The target, a putative phage-associated protein from bacteria, has the sequence: MTTARDVAEYILQLADSEVSDNDVTNLKLQKLVYYVQGFHLAMFDKTVFSDPIAPWQYGPVVSELYHTYKENGGSVIKPTAEYTPTEAFSEEQENLIKEVFNVYGQFSAWKLRDMTHQELPWIEADELKLPEIKVETMRTFFKDHIN

The starting binder is a nanobody with the sequence: QVQLQESGGGLVQAGGSLRLSCAASGSIYFIFYGGWYRQAPGKEREFVAGIKWGGKTDYADSVKGRFTISRDNAKNTVYLQMNSLKPEDTAVYYCAVRPALIPNPNLGDEDEYNYWGQGTQVTVSS

Here is the predicted structure of the unmutated complex.
């Protein structure tokens, strides 16, 4: 199974592409990783990573992933040189990550945070003081979003 | 470079059947919502049928019970099975797709579709 960092580094490689105009900071990266997981659940009925997602006031965050990139502060993140993913993504997984980057990468980190604050997965976790956003709430919400 | 390939149109007698196909390729990674529209000469383009990723469908009242929309996600293709065809079904049929994930989409709005096929003629003779 791929990890949240495998997804994050793939996104950073897309952002580093010369044809891309999407600068990705740590908080923005967290939201994009969250949306990849959500749509992966909706489309393929499986998680892409098992890392827990916490309901921060800045929106959904994979805490350990956030700390991995914390040295960048609020600056644009470059992909890690010589990064080797845990395993290769399938063609369908790569296409999903590209699609999420294309659609959601156009928004600022602040806009993405605001969007997640209006969606059930974050709202439920915040209102119930849950340590993690429930995968089953994400699956149901994102399935309803595309069906 | 947008690639929607429609096929399956033609001439058929009233009461007959046709199956239309719309295959997406190129930069269209997924069909999240696919649909068929039609336009008869001198008339405005009208909705025929739509299908979402999970298979939920919608139909214009004029085709309910006669037409069936379906999809094959592995082939990135949407189909329209048209049975019990009538002369009033004569039109150019257009495939339309929304390949992008968008927040809080207004599903069913014609303006939400990003890509349109060139159309395939369906002619139903009496």
């Amino acid at each position: 199974m791929t990890t949240a960092r495998d997804v994050a580094e793939y996104i950073l490689q897309l952002a580093d592409s010369e044809v891309s105009d999407n600068d990705v900071t740590n908080l923005k990266l967290q939201k994009l990783v969250y949306y990849v997981q959500g749509f992966h659940l909706a489309m393929f009925d499986k998680t892409v990573f098992s890392d827990p997602i916490a309901p921060w006031q800045y929106g959904p965050v994979v805490s350990e992933l956030y700390h991995t990139y914390k040295e960048n502060g609020g600056s644009v993140i470059k992909p890690t040189a010589e990064y080797t993913p845990t395993e290769a993504f399938s063609e369908e997984q790569e296409n999903l990550i590209k699609e999420v980057f294309n659609v959601y990468g156009q928004f600022s980190a602040w806009k993405l945070r605001d969007m997640t604050h209006q969606e059930l997965p974050w709202i439920e976790a915040d209102e119930l003081k849950l340590p993690e956003i429930k995968v089953e709430t994400m699956r149901t919400f994102f399935k309803d979003h595309i069906n | 470079q947008v690639q929607l390939q429609e096929s399956g149109g033609g001439l058929v007698q009233a009461g007959g059947s046709l199956r239309l196909s719309c295959a997406a390729s190129g930069s269209i990674y997924f069909i999240f919502y696919g649909g068929w529209y039609r336009q008869a000469p001198g008339k405005e383009r009208e909705f025929v049928a739509g299908i979402k990723w999970g298979g939920k469908t919608d139909y214009a009242d004029s085709v309910k019970g006669r037409f069936t929309i379906s999809r094959d996600n592995a082939k990135n293709t949407v189909y329209l099975q048209m049975n019990s065809l009538k002369p009033e079904d004569t039109a150019v049929y257009y495939c339309a797709v929304r390949p992008a994930l968008i927040p809080n989409p207004n599903l069913g709005d014609e303006d939400e579709y990003n890509y349109w096929g060139q159309g395939t003629q369906v002619t139903v003779s009496s």

The site is largely helical. On the target, the nonpolar Phe39, Met43, Phe44, Leu96 and Val103 lie near the polar Asn95, Lys98 and Glu99, with Tyr104, Phe107 and the chain's end, His145 to Asn147, completing the surface. The binder meets it with Tyr29, Phe30 and Phe32 from CDR1, Lys52, Trp53, Gly54 and Lys56 from CDR2, and Leu101 and Pro103 from CDR3. Numbering is sequential along each chain and follows no antibody scheme. All structures and effects on binding described here are computed predictions, not measurements.

The first round changes the binder's glycine 54 to leucine and proline 103 to arginine. The glycine's backbone hydrogen-bonds to target Asn147, and the proline rests against Tyr104, Phe107 and Met115. The calculation is indifferent to the pair, so the starting design remains the running best. Leu54 lies against target Lys143, Ile146 and Asn147, while Arg103 trades the proline's partners for His145. Gains and losses may cancel.

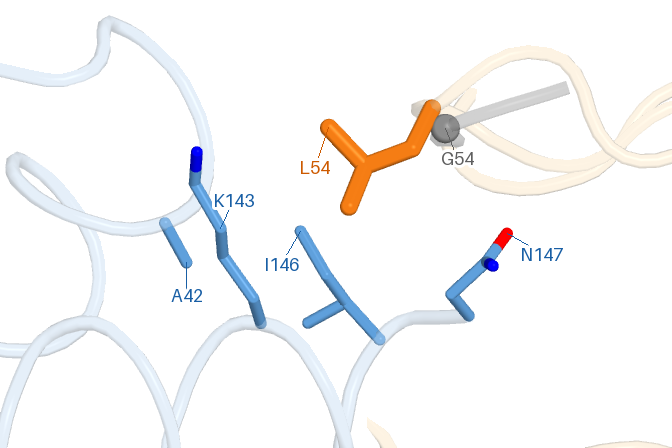
Glycine 54 to leucine near target Lys143, Ile146 and Asn147, with the old side chain gray, the new one orange and target residues blue. Throughout, dashed lines are the polar contacts of just the one model drawn; only those that persist from model to model count as bonds in the text.

The second round takes tyrosine 29 to phenylalanine and leucine 101 to serine. The tyrosine lies on target Asn95 and Lys98; the leucine contacts Phe39, Glu99, Val100 and Val103, and its backbone hydrogen-bonds to Glu99. This variant is strongly disfavored and cannot be placed reliably on the target. A small polar serine plausibly leaves the nonpolar patch uncovered, though either substitution could contribute.

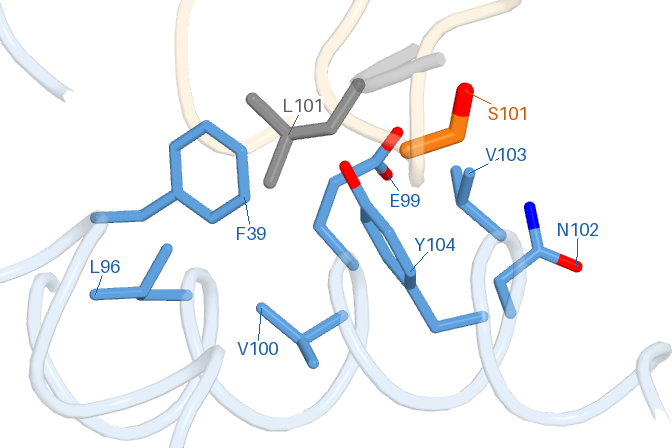
Leucine 101 to serine, laid onto the earlier design's pose, near target Phe39, Glu99, Val100 and Val103.

Next comes phenylalanine 30 to tyrosine, in a CDR1 ring that sits against target Met43, Asn95 and Leu96. The calculation disfavors it and yields no dependable binding mode. The added hydroxyl may be hard to accommodate in these largely nonpolar surroundings.

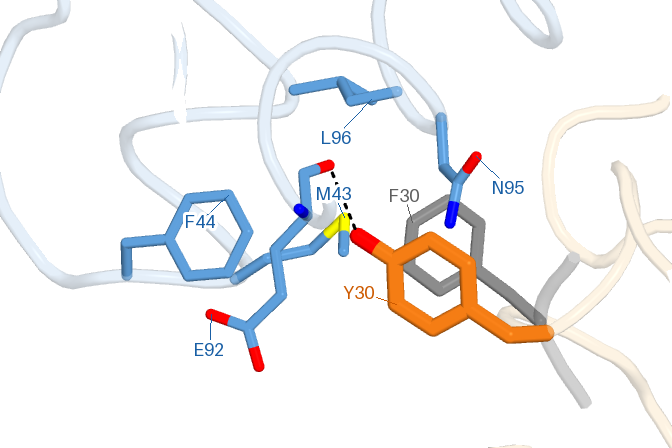
Phenylalanine 30 to tyrosine beside target Met43, Asn95 and Leu96.

In CDR3, asparagine 104 to aspartate alters a residue that only grazes target His145. The substitution is disfavored, and the binder's position becomes uncertain. So light a contact does not explain the loss, though the new negative charge may play a part.

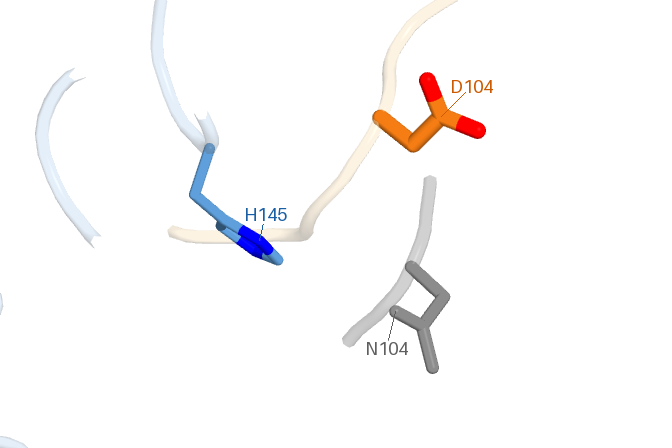
Asparagine 104 to aspartate, laid onto the earlier design's pose, near target His145.

The fifth round combines phenylalanine 30 to tyrosine with lysine 52 to threonine. The ring's partners are again target Met43, Asn95 and Leu96, and the CDR2 lysine leans on Asn147. The pair is heavily disfavored, with no trustworthy pose. Since the loss exceeds that from Tyr30 alone, shortening the lysine probably adds a cost.

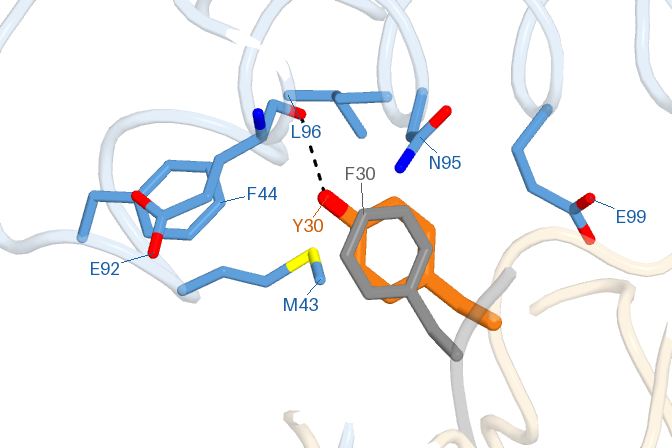
Phenylalanine 30 to tyrosine among target Met43, Phe44, Asn95 and Leu96.

Tyrosine 29 to leucine then replaces the ring lying across target Asn95 and Lys98. The calculation disfavors this change, and the arrangement of the complex is left in doubt. A flat ring may cover these polar side chains better than a branched aliphatic group can.

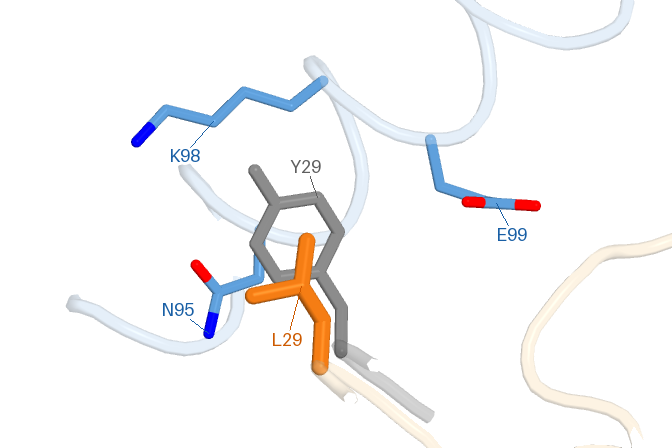
Tyrosine 29 to leucine near target Asn95, Lys98 and Glu99.

Leucine 101 to valine shortens the binder side chain that reaches target Phe39, Glu99, Val100 and Val103. It is strongly disfavored, and no reliable pose emerges. Valine is still nonpolar, so the position appears to need leucine's reach or shape, which serine also lacks.

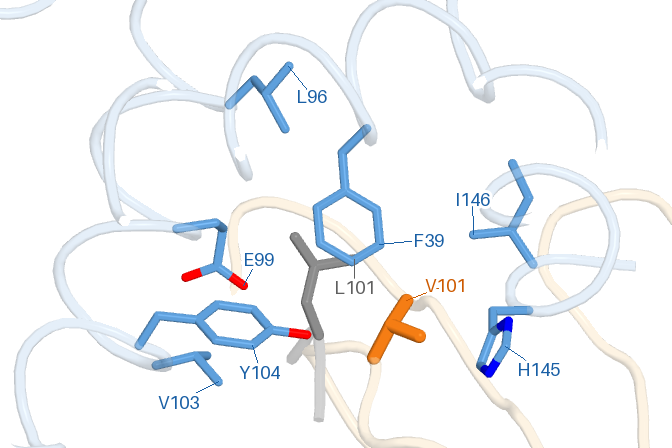
Leucine 101 to valine near target Phe39, Glu99 and Val103.

The eighth round makes two CDR3 substitutions, proline 99 to alanine and isoleucine 102 to leucine. The proline only brushes target Glu99, and the isoleucine Val103, Tyr104 and His145. The calculation strongly favors the pair, and both are carried forward in a new running best. The new residues still make little contact, but in CDR2, Lys52 and Trp53 gain hydrogen bonds to the backbone of target Asn147 and Met43, respectively, while Lys56 loses its bond to Asn147. Removing a proline ring and a β-branch may let the loop settle better, although neither substitution can be credited alone.

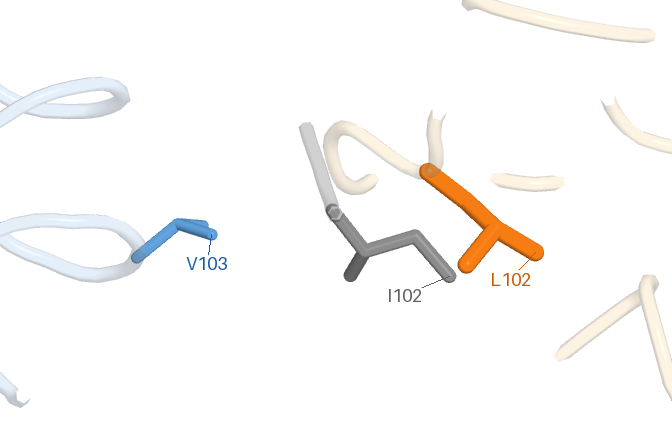
Isoleucine 102 to leucine near target Val103.

Phenylalanine 30 to tyrosine is tried on this new background, where the ring touches target Met43, Phe44, Asn95 and Leu96. It is strongly disfavored. Tyr30 hydrogen-bonds to the backbone of target Glu92 and Leu96, but no longer packs against Leu96, and the binder's Tyr29 loses a contact with Glu99. The new bonds apparently fail to repay the cost of fitting a hydroxyl here.

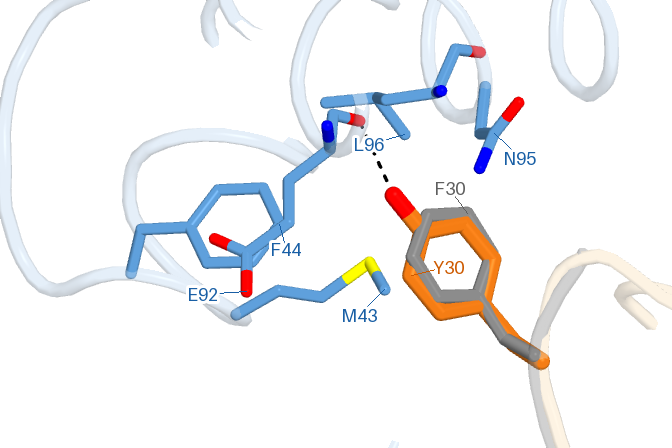
Phenylalanine 30 to tyrosine among target Met43, Phe44, Glu92, Asn95 and Leu96.

Proline 105 to alanine changes a CDR3 residue in glancing contact with target His145. The calculation has no preference, and the proline stays. Ala105 makes no persistent contact with the target, suggesting that this position contributes little.

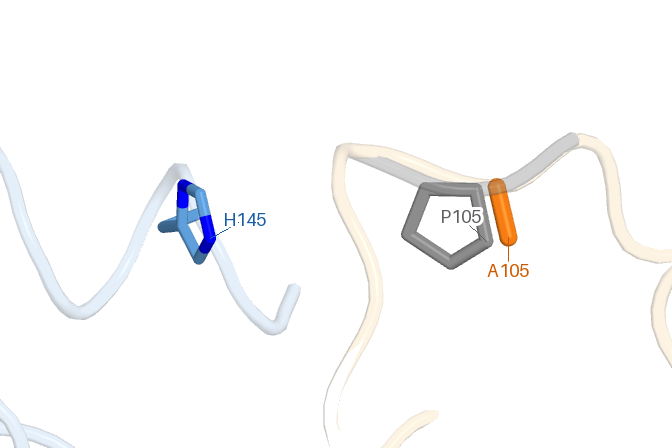
Proline 105 to alanine near target His145.

Glycine 54 to leucine now appears alone, at the CDR2 position whose backbone bonds to target Asn147. It is neither favored nor disfavored, and is not kept. Leu54 preserves the bond and adds packing on target Lys143 and Asn147. There seems to be room for a side chain here, but little reward for one.

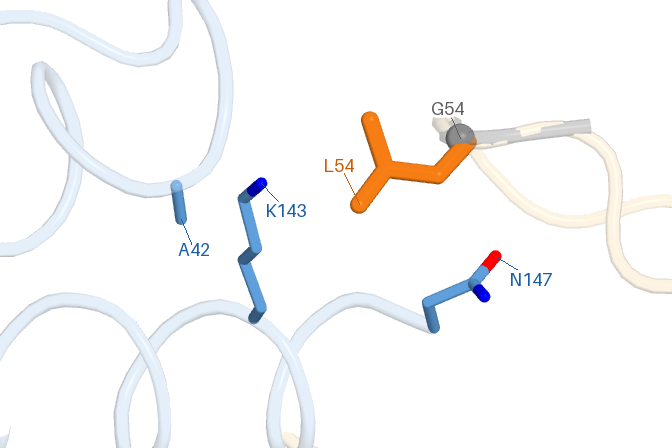
Glycine 54 to leucine near target Ala42, Lys143 and Asn147.

The twelfth round pairs phenylalanine 32 to leucine with lysine 52 to arginine. The ring lies on target Met43 and Glu99, while the lysine contacts Asn147 and hydrogen-bonds to its backbone. The calculation strongly disfavors the result. Leu32 has no lasting target contact, and Arg52 stays against Asn147 without the bond. Either loss could be responsible, and a new bond from the binder's Tyr33 to the backbone of target Ile146 does not compensate.

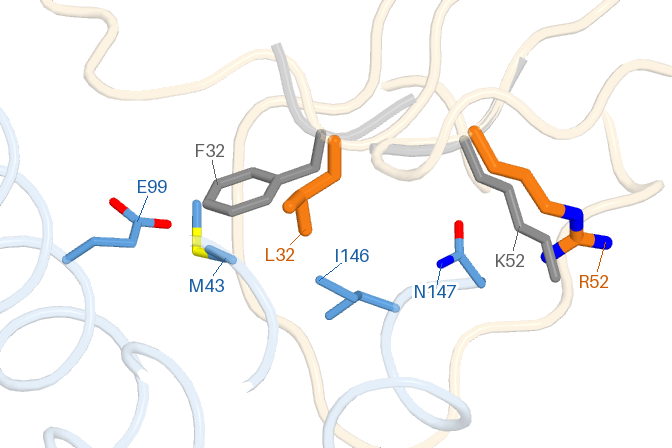
Lysine 52 to arginine and phenylalanine 32 to leucine, with target Met43, Glu99, Ile146 and Asn147.

Phenylalanine 32 to asparagine follows, together with proline 105 to leucine. The former residue covers target Met43 and Glu99, and the latter just reaches His145. This combination is sharply disfavored and leaves the binding mode unresolved. Because position 105 tolerates alanine, loss of the aromatic ring is the likelier cause, though a bulkier Leu105 is not ruled out.

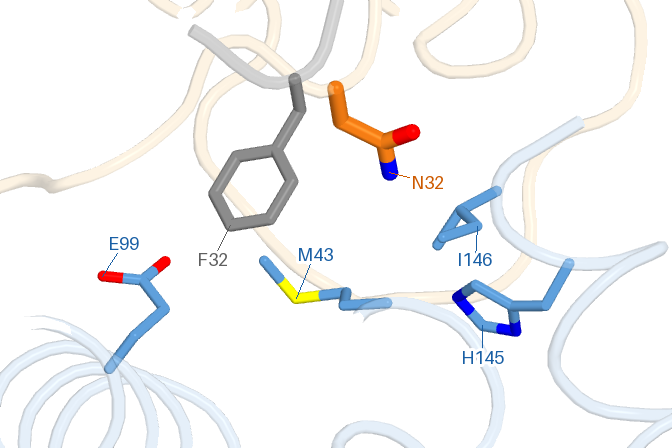
Phenylalanine 32 to asparagine near target Met43 and Glu99.

In CDR2, tryptophan 53 to tyrosine replaces an indole that rests on target Met43 and Ile146 and hydrogen-bonds to the Met43 backbone. The substitution is favored by the calculation and joins the running best. Tyr53 keeps both packing partners but gives up the bond, while the binder's Lys56 regains its backbone bond to target Asn147. The smaller ring may let the loop sit more comfortably against the end of the target chain.

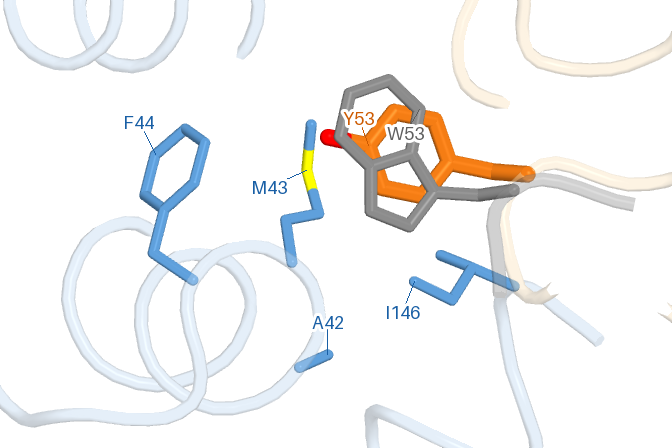
Tryptophan 53 to tyrosine beside target Met43, Phe44 and Ile146.

The fifteenth round changes the binder's tyrosine 29 to histidine and asparagine 104 to tyrosine. The old tyrosine spans target Asn95, Lys98 and Glu99, and the asparagine skims His145. The pair is disfavored. His29 keeps Asn95 and Lys98 and bonds to the Asn95 backbone, but loses Glu99; the binder's new Tyr104 contacts target Phe107 and hydrogen-bonds to Lys111. Reduced coverage at position 29 would fit the earlier leucine result, but the two effects cannot be separated.

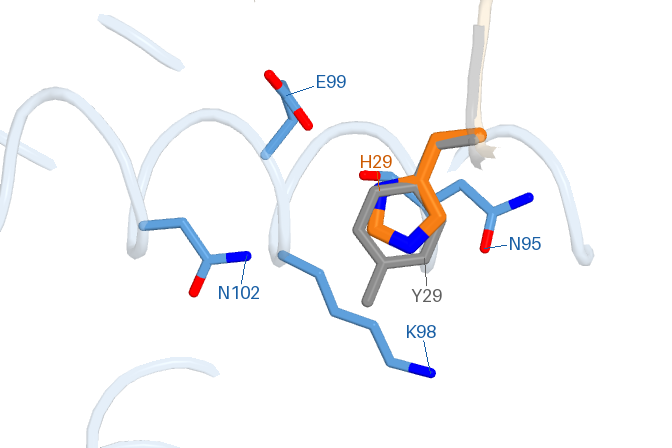
Tyrosine 29 to histidine near target Asn95, Lys98 and Glu99.

Alanine 100 to histidine enlarges a CDR3 residue that scarcely meets target Glu99. The calculation treats it as neutral, so the alanine remains. His100 both packs against Glu99 and hydrogen-bonds to it, a gain perhaps offset by the cost of stripping water from two polar groups.

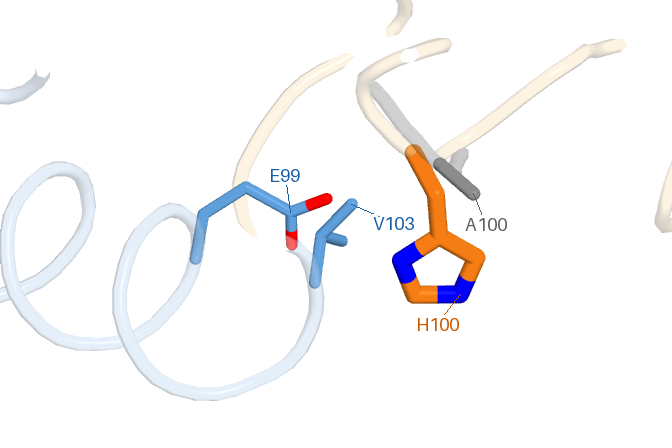
Alanine 100 to histidine near target Glu99 and Val103.

Leucine 102 to tryptophan alters a binder residue whose backbone now hydrogen-bonds to target His145. The calculation disfavors it. Trp102 packs on target His145 and Ile146 and forms further hydrogen bonds with His145 and Tyr104, but the binder's Pro105 loses its contact with His145. The large indole may win its contacts at the expense of the loop's overall fit.

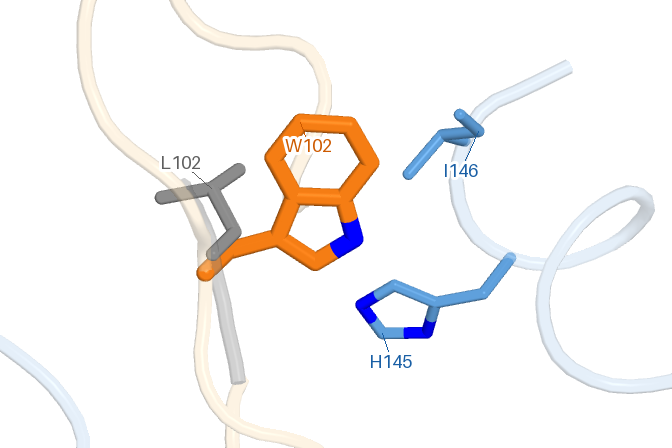
Leucine 102 to tryptophan beside target His145 and Ile146.

The best design overall carries tryptophan 53 to tyrosine, proline 99 to alanine and isoleucine 102 to leucine. It is strongly favored over the starting nanobody, and its interface is predicted with confidence. Its sequence is: QVQLQESGGGLVQAGGSLRLSCAASGSIYFIFYGGWYRQAPGKEREFVAGIKYGGKTDYADSVKGRFTISRDNAKNTVYLQMNSLKPEDTAVYYCAVRAALLPNPNLGDEDEYNYWGQGTQVTVSS

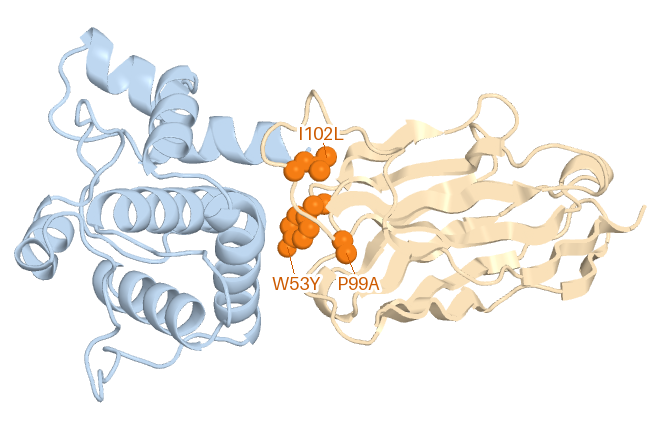
The final complex, with the target pale blue, the binder pale orange and the side chains that differ from the start shown as orange spheres.

Against this target, the predictions favor an aromatic CDR1 and a well-fitted nonpolar anchor in CDR3. The binder's Tyr29 covers target Asn95, Lys98 and Glu99, and Phe30 presents a hydroxyl-free ring to Met43, Phe44 and Leu96. Leu101 supplies the reach to target Phe39 and a backbone bond to Glu99. Phe32, on target Met43 and Glu99, and Lys52, on Asn147, also appear worth keeping, though each is only changed alongside another residue. Tyrosine is preferred to tryptophan at binder position 53, against target Met43 and Ile146, and Ala99 with Leu102 is the preferred CDR3 pairing.

The predictions argue against a hydroxyl at binder position 30, leucine at 29, a shorter side chain at 101, tryptophan at 102 and aspartate at 104. Positions 54, 100 and 105 accept some change without benefit. Extra contacts and hydrogen bonds do not by themselves improve predicted binding here, and what appears to count is how well the existing anchors fit.